# Side-chain changes in a nanobody designed against a phasin

The target was a phasin family protein from an unclassified Hyphomicrobiales bacterium, possibly a single domain of it. The site was a helical surface mixing small, hydrophobic and charged residues.

Target sequence: MATEPLSRAVPNEVRDFADRSVEQARKAFGSFMGVVNAAIESESPTAATSSEPAADLSRLALDFAERNVQGAFALAHDMVHATEVSQLLELQREFLETQMKALKNQLRTLERQNEDKRPEVKRP

Starting nanobody: QVQLVESGGGSVQPGGSLRLSCVVSGYTFSYYIVGWFRQVPGKGLEWVSGINLNVDRKYYADSVKGRFTISQDNAKNTVYLQMNSLKPEDTAMYYCAAGRGYRVPGGEYDYWGKGTQVTVSS

Computed backbone of the complex, before any changes:
């Protein structure tokens, strides 16, 4: 291989199209999550006054999921704007390392929330 | 859309401290990174520090490492820059900025605040 990377001469028009496509997908996901959150509120009119631990845990898990999906869109944004293969590889490596650590911490947080909210089952 | 408002600038003597705040309003999922930049009149912008909000990963320029600390308060949608051991060369207009990408150093920042002045002189 003399000098050519995976994709060296991407025209600006193609790059602009890819960037708009990623942003459109991010906005669509945001709108979808807005619909989901609204549906959850209408399905549980007493949820706002409820002390149900499962509802709090579900909201926390949904928040983590939204954050993780937005991380993927942030990665896609930077990959679209990368000009060298080395940039793509470094982005993917750093994303994997940090997101795996974040996922482990999120799972530990959810496990602790679940244990703290689980009632004692010692009823007659 | 996303709006950023800096505060906390002012005048201090060398060796002093200041804490800058950047309050970000707008949809949380419209940006992923926040950075602090500074500009001395007649010079270009210099990246100072930044943070990846979701994973709380913090980055610093070599010129401020060990003296400045970036942090976030998600409940208040605020990013802080604690500046300790300030030097006259830290005198600049400080801007916070937010971006949609993952990369913090060398990243793309789409949203900018108006800036807050920091002056370090005796």

All structures and effects on binding were computed, so they are plausible estimates rather than measurements. Numbering is sequential along each chain, not by an antibody scheme, and residues are the nanobody's unless assigned to the target. Each step was compared with the parent, the best design up to that point.

## 1. Positions 54 and 101

Asn54→Leu/Gly101→Gln was predicted to bind far worse, with no reliable pose. Asn54, in CDR2, had packed against target Arg67 and hydrogen-bonded to its backbone. Gly101, in CDR3, had only grazed target Ala74, His77 and Asp78, where glutamine may have lacked room.

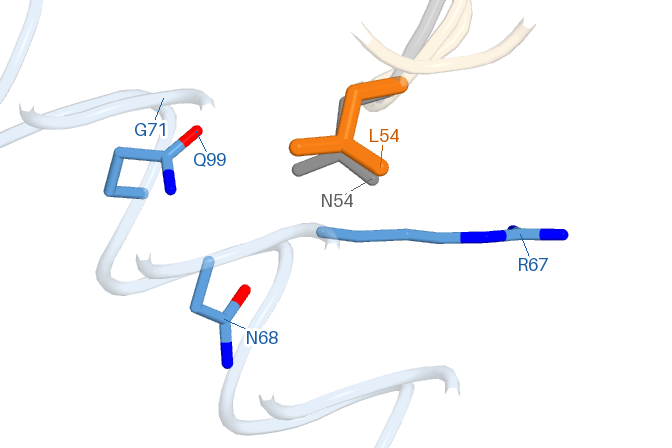
Asn54→Leu overlaid on the parent's pose near target Arg67 and Asn68, with the old side chain gray, the new one orange and target residues blue. Here and below, any dashes link polar atoms that lie close in one sampled model; the text goes by what most predictions agree on, which may be fewer bonds.

## 2. Positions 29 and 100

With Phe29→His/Arg100→Tyr, the modelled interface deteriorated sharply and the nanobody could not be placed with confidence. Phe29, in CDR1, had rested on target Glu66 and Gln70. Arg100, in CDR3, had met target Arg26 and His77 and formed a salt bridge with target Glu23. Histidine is more polar than phenylalanine and tyrosine lacks arginine's charge, so either could have been responsible.

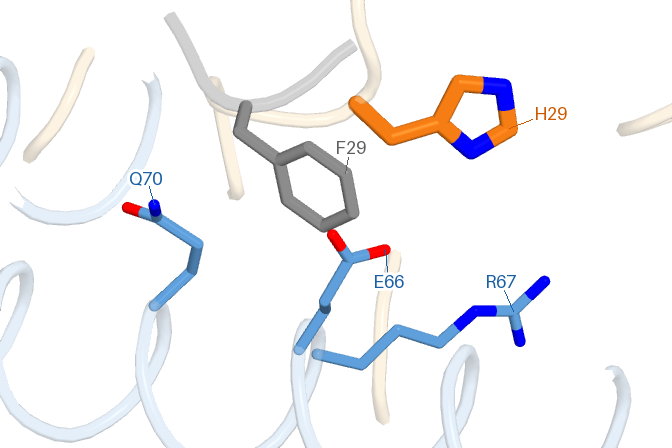
Phe29→His overlaid on the parent's pose, with target Glu66, Arg67 and Gln70.

## 3. Positions 100 and 103

Arg100→Tyr/Arg103→Pro was a far poorer predicted binder, again without a dependable pose. The backbone of Arg103 had hydrogen-bonded to target Asp78. Proline has no amide hydrogen to donate, though its effect could not be separated from losing Arg100.

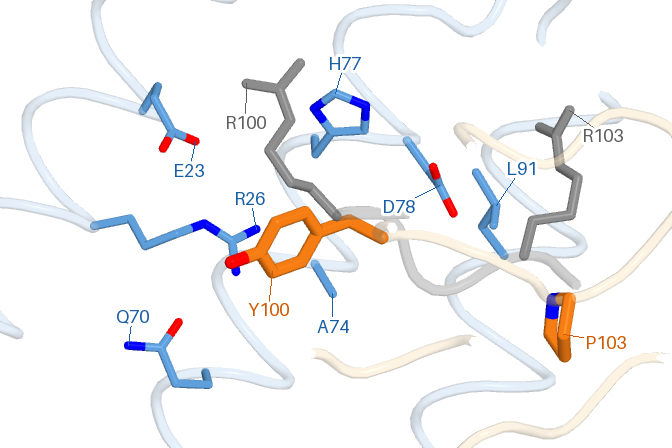
Arg100→Tyr/Arg103→Pro overlaid on the parent's pose, with target Glu23, His77 and Asp78.

## 4. Position 57

Arg57→Met was predicted to bind better and became the parent. The CDR2 arginine had scarcely reached target Glu94 and Thr98, whereas methionine packed against target Thr98 and Lys101. A flexible, uncharged chain probably suited their nonpolar portions and avoided repelling the lysine.

Nearby, Leu53 gained a backbone hydrogen bond to target Arg67, and Tyr102 settled onto target Gly71 and Thr98. Hydrogen bonds were lost from Tyr59 to target Glu94 and from Tyr102 to target Ala74 and Thr98.

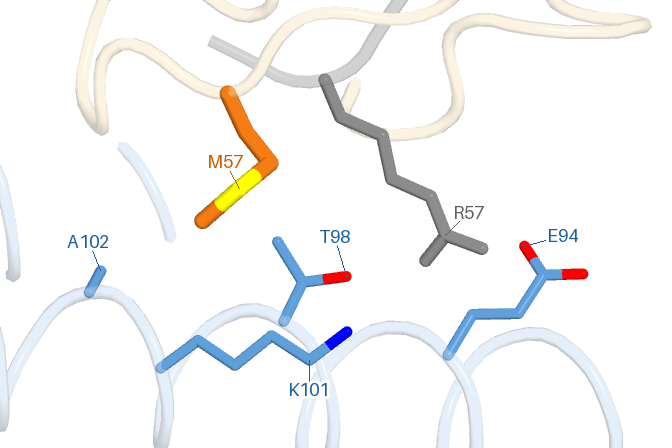
Arg57→Met with target Glu94, Thr98 and Lys101.

## 5. Positions 30 and 102

Ser30→Ile/Tyr102→Ser gave a poorer predicted binder. Position 30 traded a backbone hydrogen bond to target Arg26 for packing on target Arg67. Tyr102 had spanned target Gly71, Ala74, Phe95 and Thr98 and hydrogen-bonded to target Gln99. Of these, serine kept only Ala74, and an added bond to target Asp78 apparently could not replace the ring.

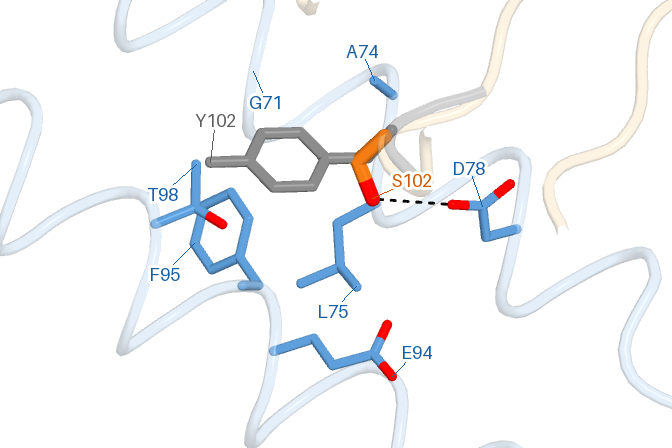
Tyr102→Ser with target Gly71, Ala74, Asp78 and Phe95.

## 6. Positions 53 and 103

Predicted binding was far worse for Leu53→Ile/Arg103→Asp, which found no convincing pose. Leu53 had bonded to target Arg67 through its backbone. In this parent, Arg103 packed on target Leu91 and formed a salt bridge with target Glu94, so aspartate plausibly turned attraction into repulsion, although the isoleucine may have contributed.

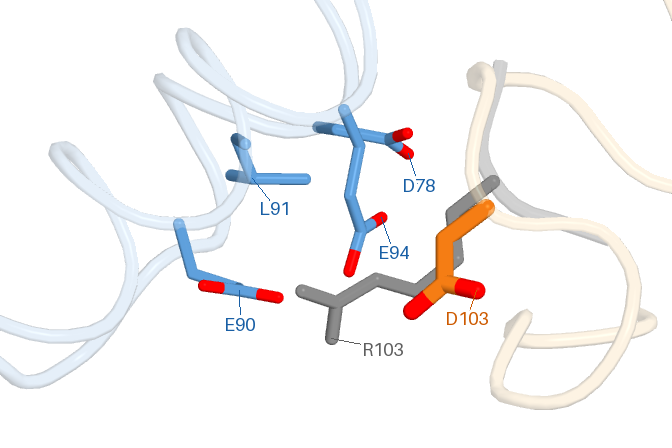
Arg103→Asp overlaid on the parent's pose, with target Asp78, Leu91 and Glu94.

## 7. Positions 101 and 102

The modelled interface deteriorated greatly with Gly101→Met/Tyr102→Phe, leaving the pose uncertain. Phenylalanine retained the ring but not the hydroxyl, the likely partner of target Gln99. Methionine added bulk where glycine had skimmed the target helix.

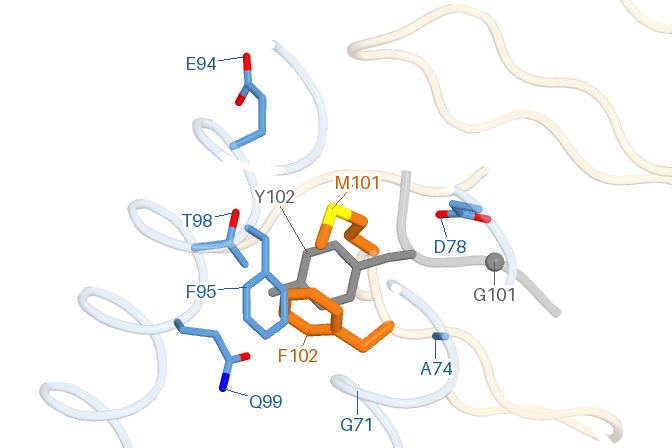
Gly101→Met/Tyr102→Phe with target Ala74, Asp78, Phe95 and Gln99.

## 8. Positions 101 and 102

Gly101→Asn/Tyr102→Phe was also predicted to bind far worse and lacked a trustworthy pose. A smaller, polar residue beside target Ala74 and Asp78 thus offered no rescue, but the shared phenylalanine left the cause ambiguous.

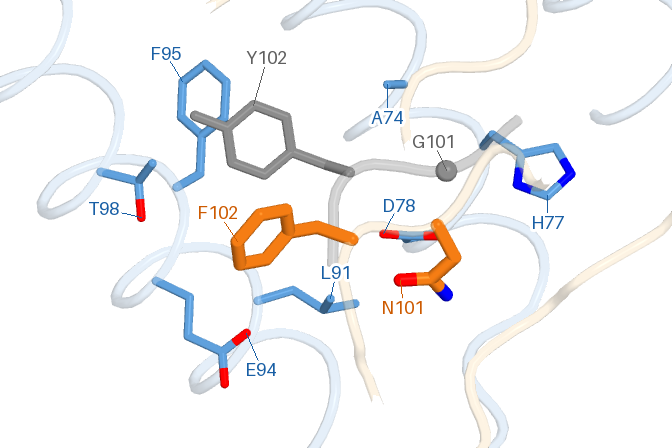
Gly101→Asn/Tyr102→Phe overlaid on the parent's pose, with target Ala74, Asp78 and Phe95.

## 9. Position 32

Tyr32→His was predicted to bind worse. The CDR1 tyrosine had packed on target Arg26, Gln70 and Ala74 and hydrogen-bonded to that glutamine. Histidine reached only the alanine, while Phe29 gained packing on target Glu66 and Gln70. A polar ring may have been a poor match for alanine's methyl group.

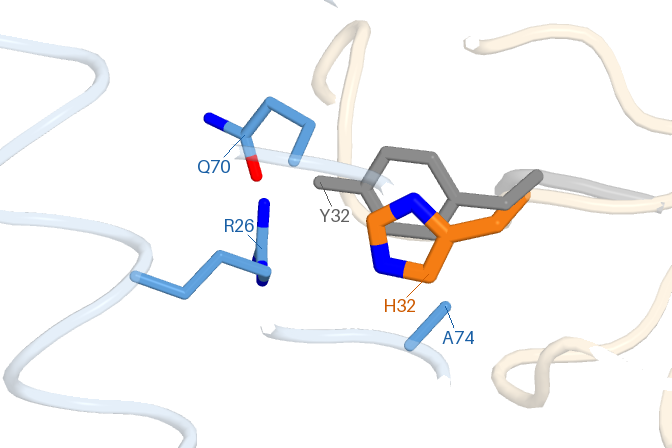
Tyr32→His with target Arg26, Gln70 and Ala74.

## 10. Position 101

Gly101→Ile alone made a far poorer predicted binder that could not be reliably positioned. Glycine's faint contact with target Ala74, His77 and Asp78 evidently understated its importance. It probably let the loop approach the helix closely, or adopt a backbone shape unavailable to branched isoleucine.

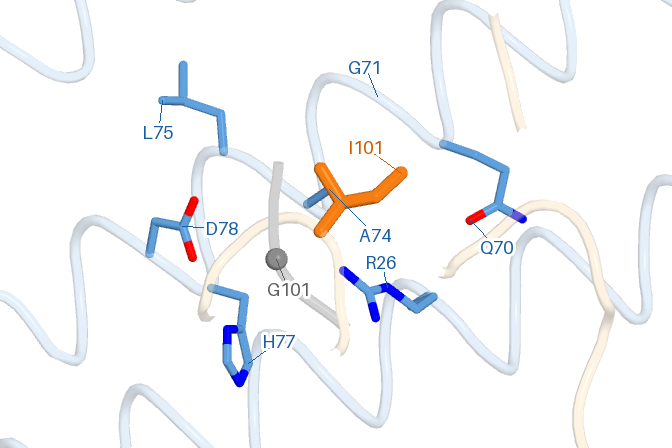
Gly101→Ile overlaid on the parent's pose, with target Ala74, His77 and Asp78.

## 11. Positions 54 and 105

The modelled interface improved with Asn54→Leu/Pro105→Arg, and both changes were carried forward. Asn54 had by now only brushed the target, whereas leucine packed on target Arg67 and Gln70, presumably along their aliphatic stems. Phe29 also gained packing on target Glu66 and Gln70. Position 105 made no lasting contact before or after, but an indirect contribution remained possible. In hindsight, Gln101 was the likelier liability in step 1.

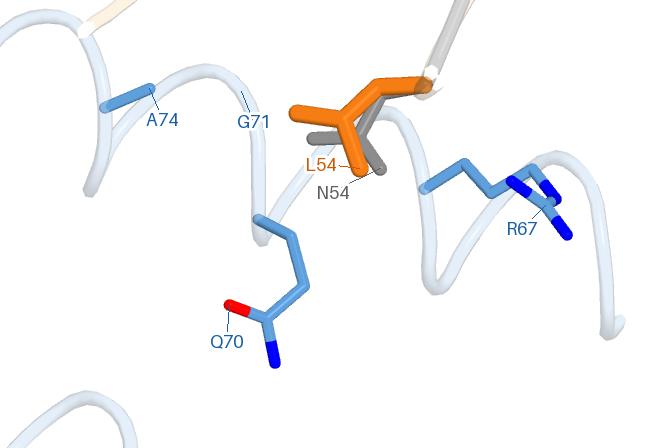
Asn54→Leu with target Arg67, Gln70 and Gly71.

## 12. Position 101

Gly101→His was predicted to bind far worse. Histidine only grazed target Asp78, losing glycine's light touch on target Ala74 and His77. Arg100 came off target His77, although Arg103 gained packing on target Glu94. This suggested that the added side chain displaced the loop.

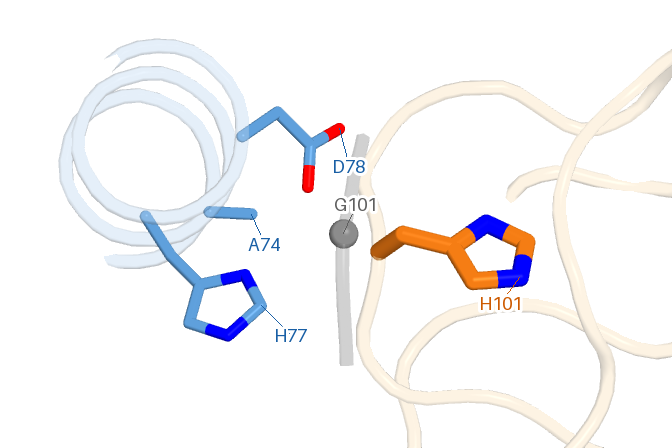
Gly101→His with target Ala74, His77 and Asp78.

## 13. Positions 54 and 102

Leu54→Gly/Tyr102→Asp was a much poorer predicted binder, with no credible pose. Glycine removed the side chain lying on target Arg67 and Gln70. Aspartate replaced the ring on target Phe95 with a negative charge near target Asp78. Both changes were plausibly costly.

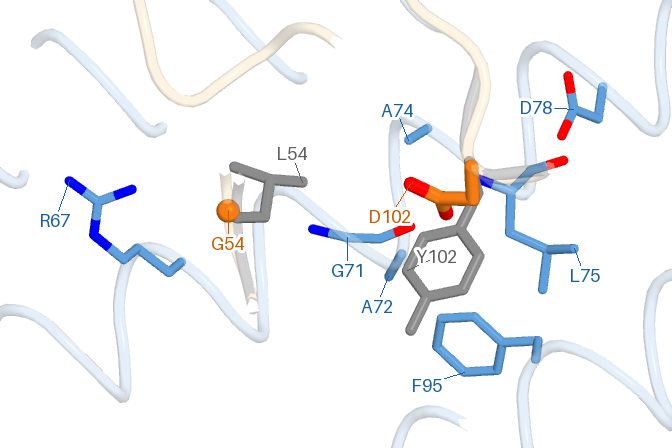
Leu54→Gly/Tyr102→Asp overlaid on the parent's pose, with target Arg67, Asp78 and Phe95.

## 14. Position 102

With Tyr102→Glu alone, the modelled interface deteriorated severely and no pose was well supported. Tyrosine had covered a largely nonpolar patch around target Gly71, Ala74 and Phe95. A carboxylate there would probably be costly to bury and repelled by target Asp78 and Glu94.

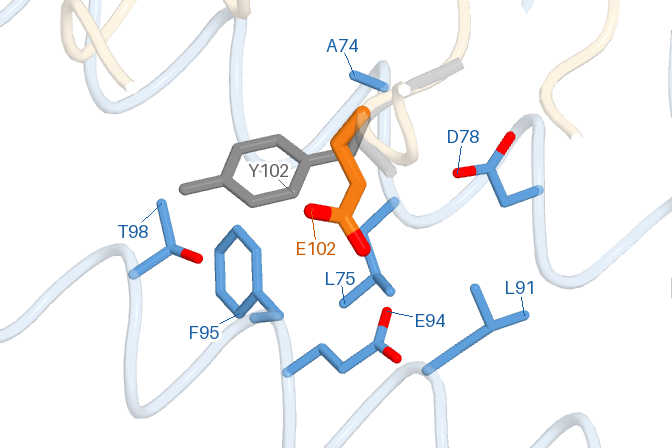
Tyr102→Glu with target Ala74, Asp78, Glu94 and Phe95.

## 15. Positions 32 and 55

Tyr32→Phe/Val55→Gln was predicted to bind worse. Phenylalanine lost the hydrogen bond to target Gln70 but kept tyrosine's packing and reached target Arg26. Glutamine, in CDR2, preserved valine's contact with target Ala102 and added hydrogen bonds to target Asn68 and Gln99. These contacts did not readily explain the decline.

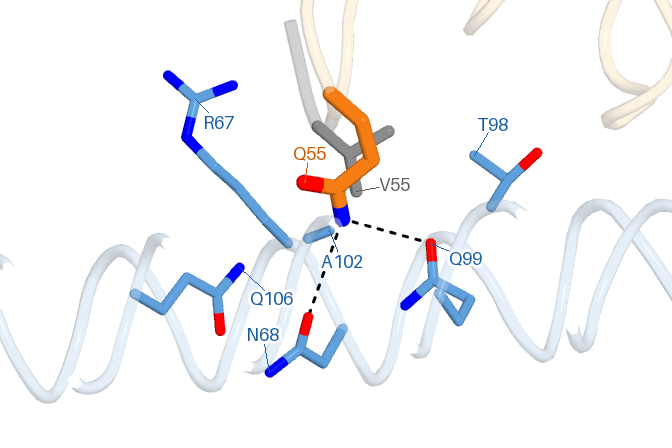
Val55→Gln with target Asn68, Gln99 and Ala102.

## 16. Positions 57 and 102

Met57→Leu/Tyr102→Thr yielded a poorer predicted binder. Leucine held target Thr98 and Lys101 but lost methionine's contact with target Ala102. Threonine packed on target Ala74 and Leu75 and bonded to target Asp78, yet fell short of target Phe95, Thr98 and Gln99. Arg103 also lost its backbone bond to target Asp78. As with serine, the missing ring was a likely cause.

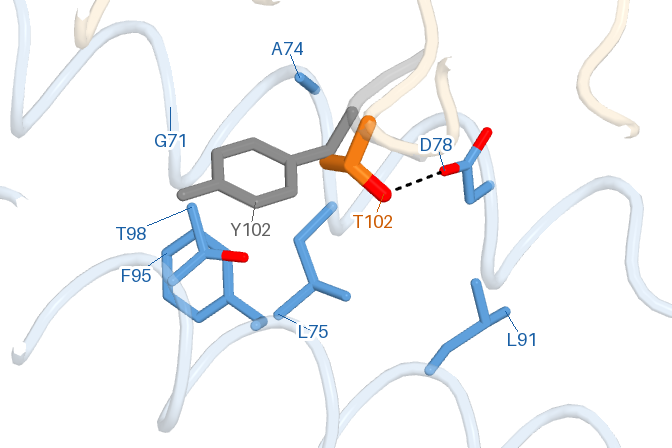
Tyr102→Thr with target Ala74, Leu75, Asp78 and Phe95.

## 17. Positions 27 and 32

Tyr27→His/Tyr32→Val was predicted to bind better and became the parent. Position 27, in CDR1, lost a marginal contact with target Arg26. Valine gave up tyrosine's packing and hydrogen bond with target Gln70, keeping only target Ala74. The contacts did not explain the gain, since histidine had kept the same partner in step 9. A compact nonpolar group may have fitted better, but neither change was isolated.

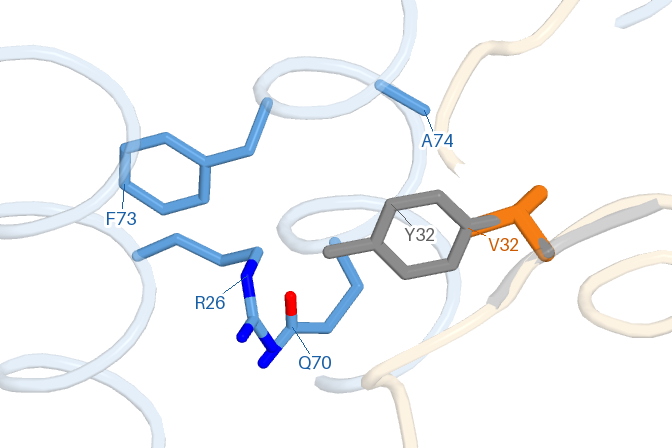
Tyr32→Val with target Arg26, Gln70 and Ala74.

## 18. Positions 54 and 100

Leu54→Trp/Arg100→Thr was predicted to bind far worse, and its placement was unreliable. Tryptophan may have been too large for leucine's seat on target Arg67 and Gln70, or threonine too short to replace arginine against target His77.

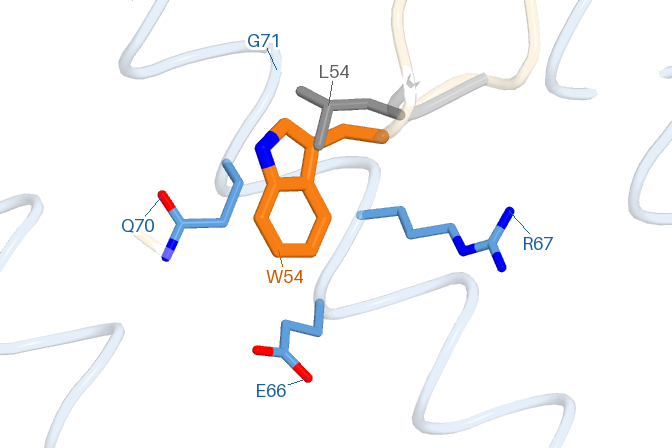
Leu54→Trp overlaid on the parent's pose, with target Glu66, Arg67 and Gln70.

## What the predictions favored

The best design came from step 17 and carried Tyr27→His/Tyr32→Val/Asn54→Leu/Arg57→Met/Pro105→Arg. It was a far better predicted binder than the starting nanobody, with a moderately confident interface.

Final nanobody: QVQLVESGGGSVQPGGSLRLSCVVSGHTFSYVIVGWFRQVPGKGLEWVSGINLLVDMKYYADSVKGRFTISQDNAKNTVYLQMNSLKPEDTAMYYCAAGRGYRVRGGEYDYWGKGTQVTVSS

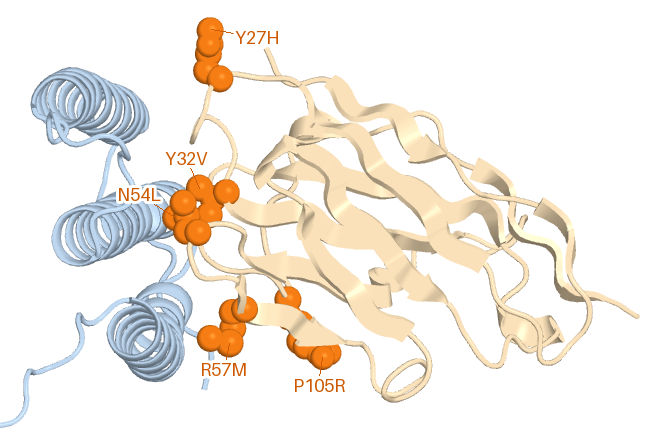
The final complex, with the target pale blue, the nanobody pale orange and side chains differing from the start as orange spheres.

The predictions favored a CDR3 with glycine at 101, tyrosine at 102 and arginine on either side. Tyr102 covered the patch around target Gly71, Ala74 and Phe95, Arg100 lay against target His77, and Arg103 paired with target Glu94. The backbone of this segment bonded to target Ala74 and Asp78. Both arginines were replaced only alongside other changes, so their importance was less certain.

Around this core, the models preferred nonpolar side chains: Phe29 and Leu54 on target Arg67 and Gln70, Val32 on target Ala74, and Val55 and Met57 along target Thr98, Lys101 and Ala102. Of these, only methionine's predicted benefit was shown in isolation. The predictions argued against any side chain at 101, small or acidic residues at 102, histidine at 32 and, more tentatively, aspartate or proline at 103. Extra hydrogen bonds were no guarantee of better predicted binding.